The site on bacterial translation elongation factor G poses a mixed chemical problem. A binder has to cover an exposed patch of aromatic and aliphatic side chains, satisfy backbone groups along a strand, and fit against a neighbouring helix that carries both greasy and charged residues.

Target sequence: MILEPVMHVEVETPEEYAGNIMGDLSSRRGMVQGMEERFGSQIIRADVPLAEMFGYSTTLRSMSQGRATYSMEFHHYAEAPRNVADEIIASRAKS

Starting minibinder, 92 residues: SDKDKKDINLIIKFLFLLEEFYPGVEALVYVDEKGNLIVYIIYEEGKKQKAERVKIKKKDFPKFKKKLADFLKKLGFKNVDELVKKFEELNQ

All structures and binding effects here are computed estimates that would need confirming at the bench.

At the start, the binder's first helix lies across target F74, L50, M72 and F54. Its first strand makes a backbone hydrogen bond from V31 to target L3, and its other strands face the target's C-terminal helix. Each mutant is compared with the parent, meaning the best design so far. Residues belong to the binder unless I mark them as the target's.

## Mutant 1: Q49L

Against the parent, Q49L is predicted to leave binding about the same. Q49, on the third strand, only grazes the target from S91 to S95, whereas leucine settles against target I89 and R92. That extra contact brings no evident benefit, so Q49 stays.

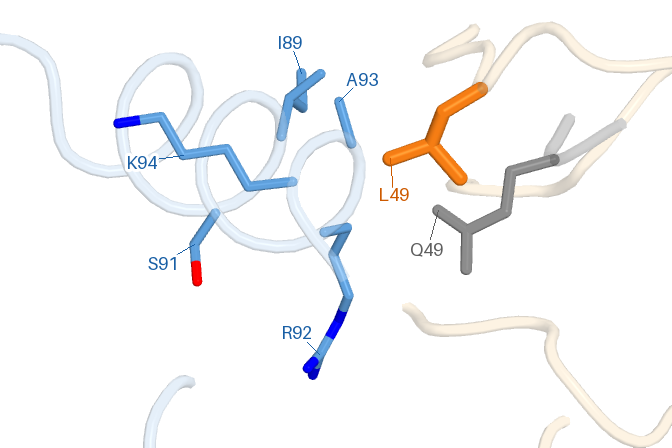
Q49L beside target I89, S91, R92, A93 and K94, with the old side chain gray, the new one orange and target residues blue. Dashes in these pictures mark polar contacts in a single prediction; the text goes by what most predictions agree on, which may be fewer bonds.

## Mutant 2: V29S

The predicted consequence of V29S is weakened binding. V29, on the first strand, rests against target P5 and L50. The serine mutant has no reliably modelled pose, so its contacts are unknown, but a small hydroxyl side chain probably suits this nonpolar spot poorly. Valine is kept.

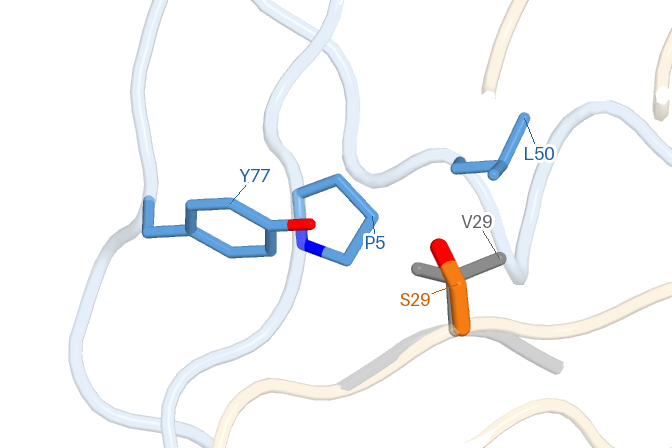
V29S with target P5, L50 and Y77.

## Mutant 3: E20D

In silico, E20D should not appreciably alter affinity. Neither acid makes a lasting contact with the target from this position on the first helix, so shortening the side chain while keeping its charge presumably matters little. The parent stands.

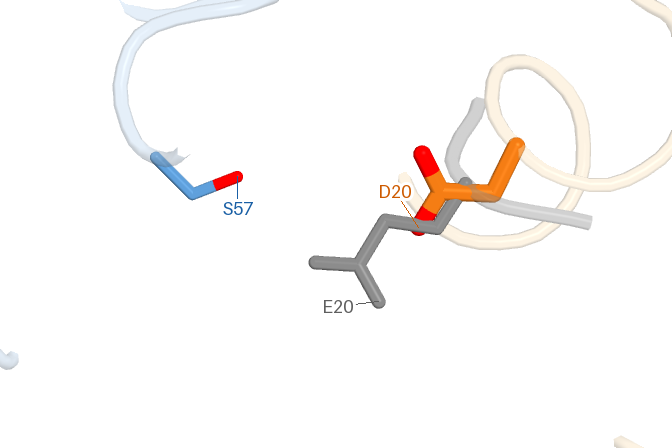
E20D with target S57.

## Mutant 4: F16I

The F16I mutant is expected to be about as able to bind as the parent. F16, on the first helix, touches target L50, M53, F54 and M72, while isoleucine keeps only target F54 and M72.

Contacts also shift along the target's C-terminal helix. Y30 trades target A85 for V84 and I88, Y40 moves from target I89 to I88, and E26 loses its salt bridge to target R92. Gains and losses may cancel, and the parent is unchanged.

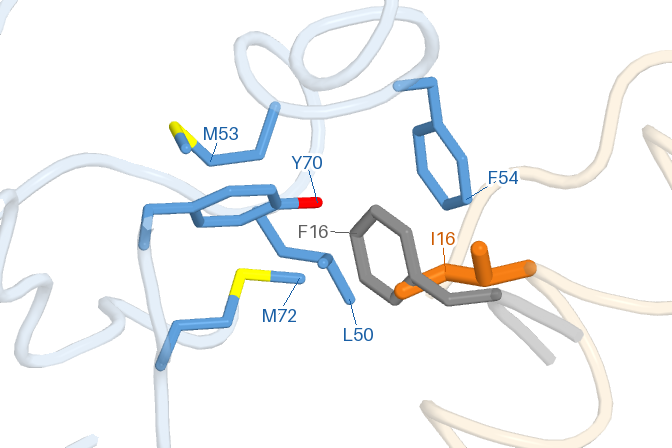
F16I among target L50, M53, F54, Y70 and M72.

## Mutant 5: K48I

With K48I, predicted binding stays put. K48, on the third strand, reaches the target's terminal S95, but isoleucine finds no steady partner, and L15 also loses touch with target F54. The contacts don't explain why these losses are tolerated. K48 remains.

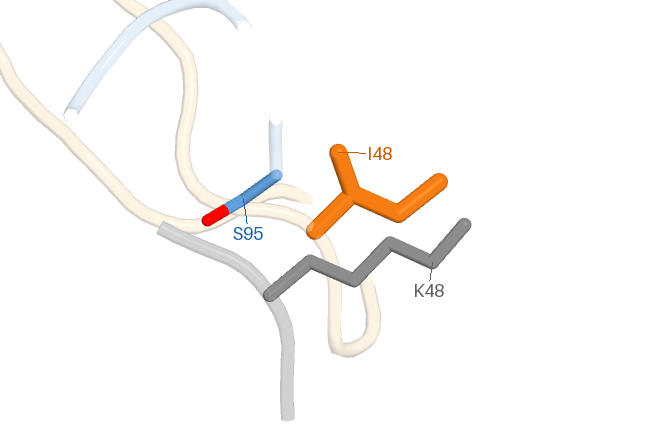
K48I with target S95.

## Mutant 6: A27I

My reading of the prediction is that A27I strengthens binding. Both residues meet target F54 from the first strand. The larger, branched isoleucine probably covers more of that ring than alanine's methyl group can, improving an existing contact without adding a partner. A27I is carried forward.

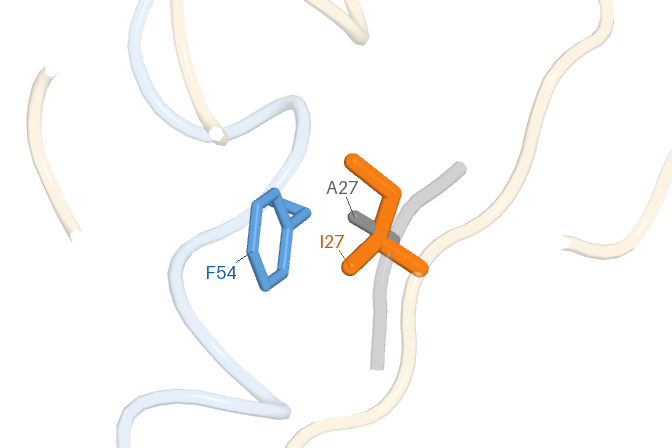
A27I next to target F54.

## Mutant 7: Y40W

Against the new parent, Y40W is predicted to make an equally good binder. Y40, on the second strand, lies against target A85 and I89 in this background, and tryptophan retains only target I89. The bigger ring offers no apparent advantage, so tyrosine stays.

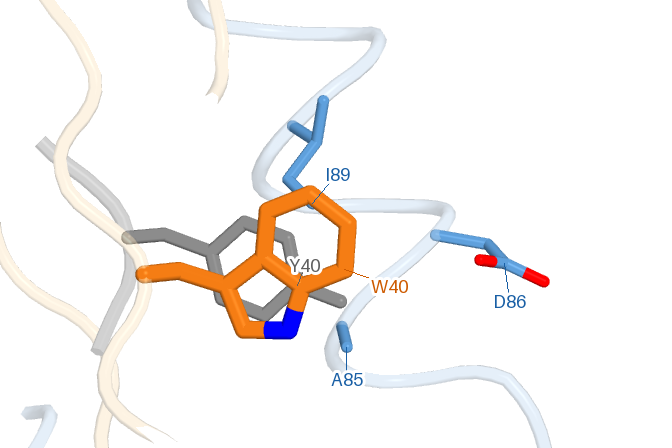
Y40W with target A85, D86 and I89.

## Mutant 8: F16K

The computed consequence of F16K is weaker binding. Lysine still lies along target F54 and M72 and adds a hydrogen bond to target Y70, but it gives up target L50 and M53. Isoleucine lost those same contacts without penalty, so the likelier cost is bringing a charge into a hydrophobic patch, which the hydrogen bond fails to repay. The substitution is dropped.

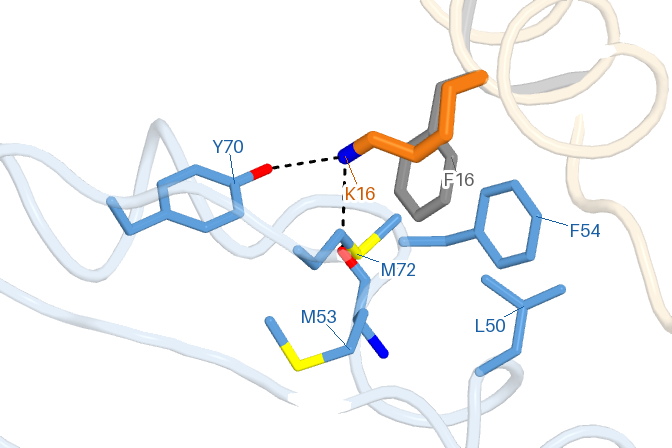
F16K among target L50, M53, F54, Y70 and M72.

## Mutant 9: A51G

In silico, A51G should leave affinity roughly where it is. The methyl group of A51, on the third strand, touches target I89, while glycine merely brushes target R92. This small contact seems dispensable, but with nothing gained, alanine stays.

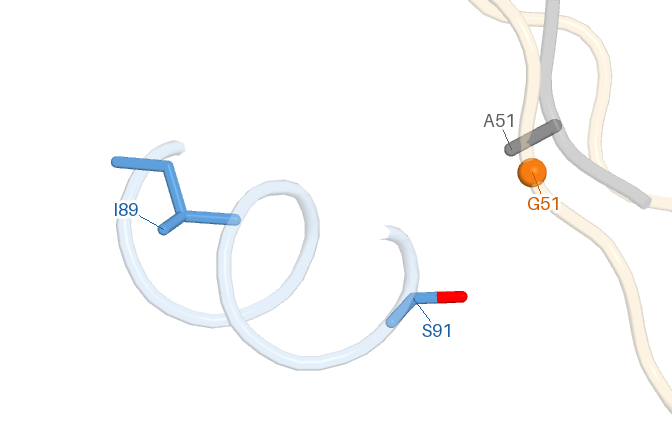
A51G with target I89 and S91.

## Mutant 10: F16I

On the parent carrying A27I, the F16I mutant is expected to be better able to bind. As before, isoleucine keeps target F54 and M72 and lets go of target L50 and M53, but this time no contacts shift elsewhere.

The same substitution was neutral in mutant 4, and the two backgrounds differ only by A27I. Positions 16 and 27 both touch target F54, so the isoleucines may fit around that ring better as a pair. A neutral substitution can therefore be worth retesting once a neighbour changes. The parent is now F16I/A27I.

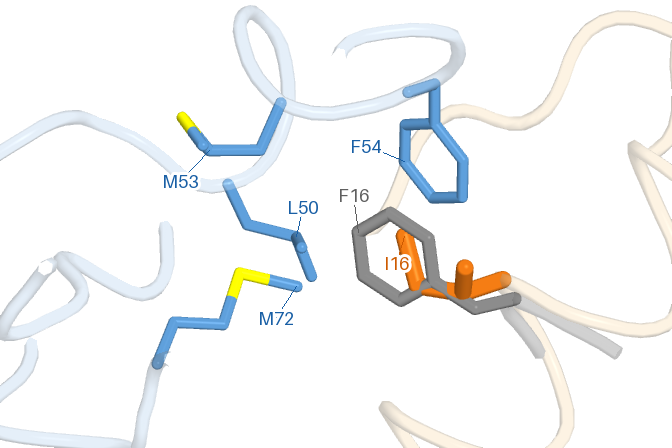
F16I among target L50, M53, F54 and M72.

## Mutant 11: I16S

With I16S, predicted binding goes down sharply. Where isoleucine sits against target F54 and M72, serine hardly reaches either. Taken with the lysine result, this suggests that position 16 needs nonpolar bulk to cover the patch. I16 is kept.

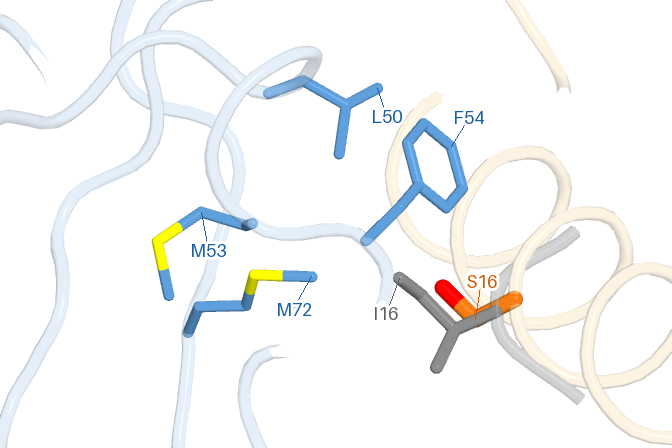
I16S with target L50, M53, F54 and M72.

## Mutant 12: E19L

Going by the prediction, E19L greatly weakens binding. Glutamate and leucine both contact target F54 from the first helix, but in the mutant L15, a turn away, loses its own contact with that ring. Leucine may disturb the local fit, although K48I lost the same contact harmlessly, so the size of the drop is unexplained. E19 stays.

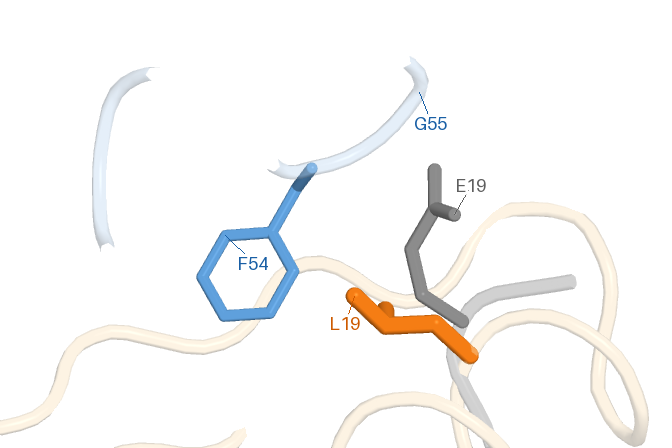
E19L beside target F54 and G55.

## Mutant 13: E26S

Against the parent, E26S is predicted to leave binding essentially unchanged. E26, on the first strand, forms a salt bridge with target R92, and serine makes no persistent contact in its place. Salt bridges near solvent often contribute little because water satisfies both charges well, which may apply here. The parent keeps E26.

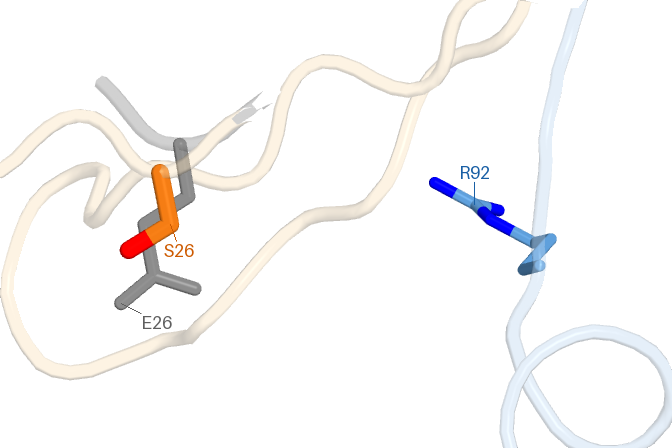
E26S with target R92.

## Mutant 14: V29Y

The modelled consequence of V29Y is much weaker binding. Valine fits against target P5 and L50, whereas the tyrosine mutant cannot be placed on the target with confidence. The ring is plausibly too large for the space. Since serine also fared worse, the position appears to need a compact, nonpolar side chain, and V29 remains.

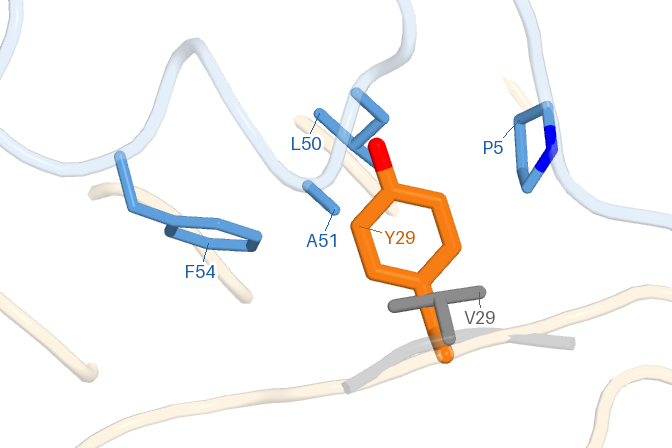
V29Y laid onto the parent's pose, with target P5, L50, A51 and F54.

## Mutant 15: Y30W

In silico, Y30W should lower affinity. Y30, on the first strand, contacts target I2, A80 and A85. Tryptophan keeps target I2 and A85 and exchanges target A80 for I89. That exchange alone doesn't explain the loss, though the indole may be awkwardly bulky between the target's N-terminus and its last helix. It is not adopted.

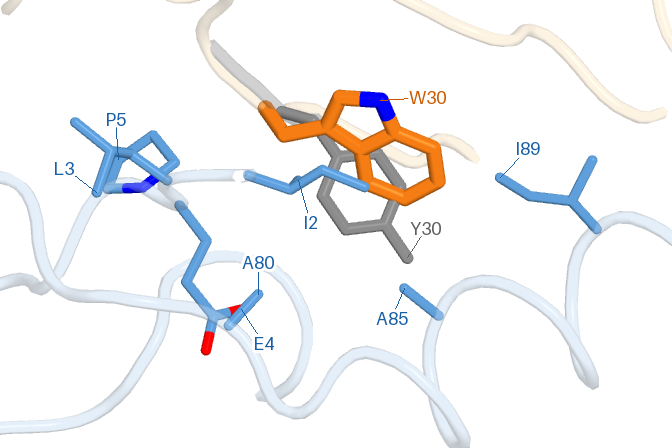
Y30W with target I2, L3, E4, P5, A80, A85 and I89.

## Mutant 16: L15I

The L15I mutant is expected to be less able to bind. Both isomers touch target F54, and I16 even gains a contact with target L50, so the contacts don't account for the result. Branching at the beta carbon may suit this helical position less well, or meet the ring at a poorer angle. L15 stays.

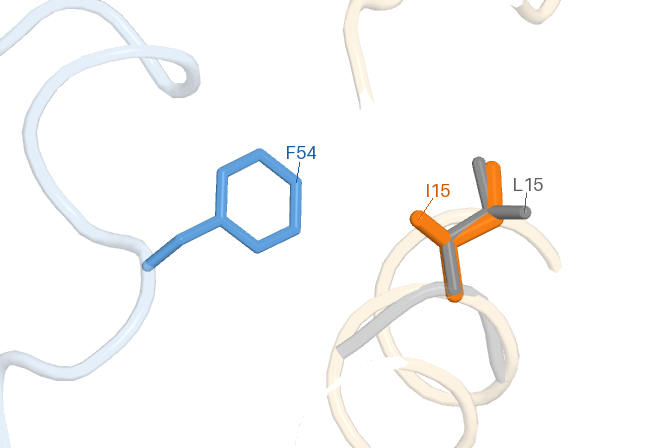
L15I next to target F54.

## Mutant 17: Y30L

With Y30L, predicted binding goes up. Leucine keeps target I2 and gives up target A80 and A85, while its strand neighbours gain partners: L28 reaches target V84, and V31 reaches target P5. The smaller side chain may let the whole strand settle closer, which would also fit the loss with tryptophan. Y30L is carried forward.

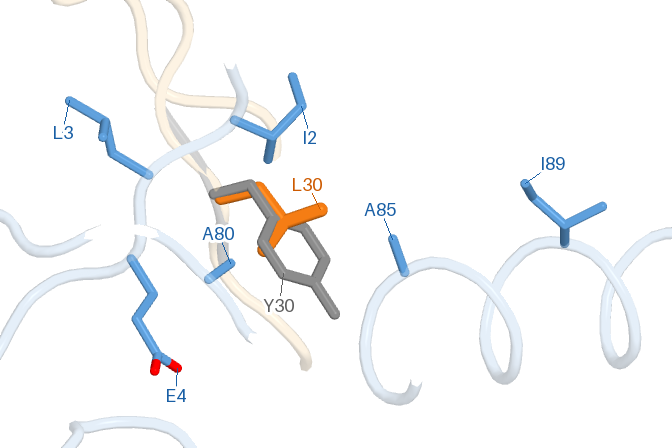
Y30L with target I2, L3, E4, A80, A85 and I89.

## The resulting design

The best design overall is F16I/A27I/Y30L. It is predicted to bind far better than the starting design, and its interface is modelled with confidence.

Final sequence: SDKDKKDINLIIKFLILLEEFYPGVEILVLVDEKGNLIVYIIYEEGKKQKAERVKIKKKDFPKFKKKLADFLKKLGFKNVDELVKKFEELNQ

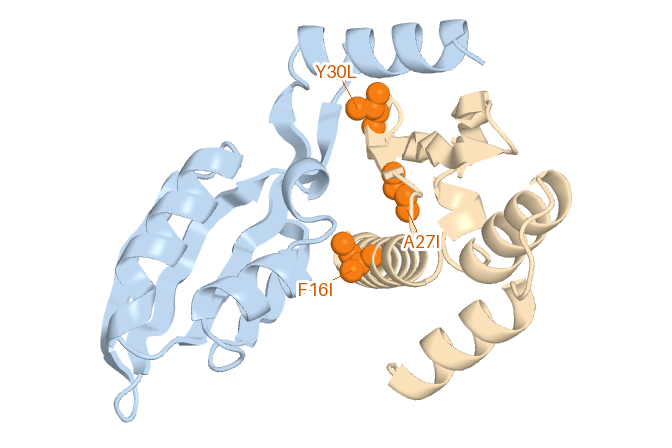
The whole final complex, with the target pale blue, the binder pale orange and the F16I/A27I/Y30L side chains as orange spheres.

## What this target wants

The predictions favour an interface carried by the binder's first helix and first strand. Target F54 is central, surrounded by L15, I16, E19 and I27. Isoleucine is favoured at 27 and, with that in place, at 16, where serine or lysine is best avoided. Hydrophobicity alone is a poor guide around this ring, since leucine beats isoleucine at 15 and glutamate far outperforms leucine at 19.

Along the strand, the predictions favour modest aliphatic side chains: valine at 29 against target P5 and L50, and leucine at 30 against target I2. Large aromatics fare worse at both positions, as does serine at 29. The final model also retains the V31 backbone hydrogen bond to target L3 and the grouping of K5, I8, N9 and I12 around target F74, with N9 hydrogen bonding to its backbone, although no mutant tests these positions.

Substitutions at 26, 40, 48, 49 and 51, facing the target's C-terminal end, make little predicted difference. The computed gains come from well-sized aliphatic side chains around target F54 and beside the target's N-terminal segment.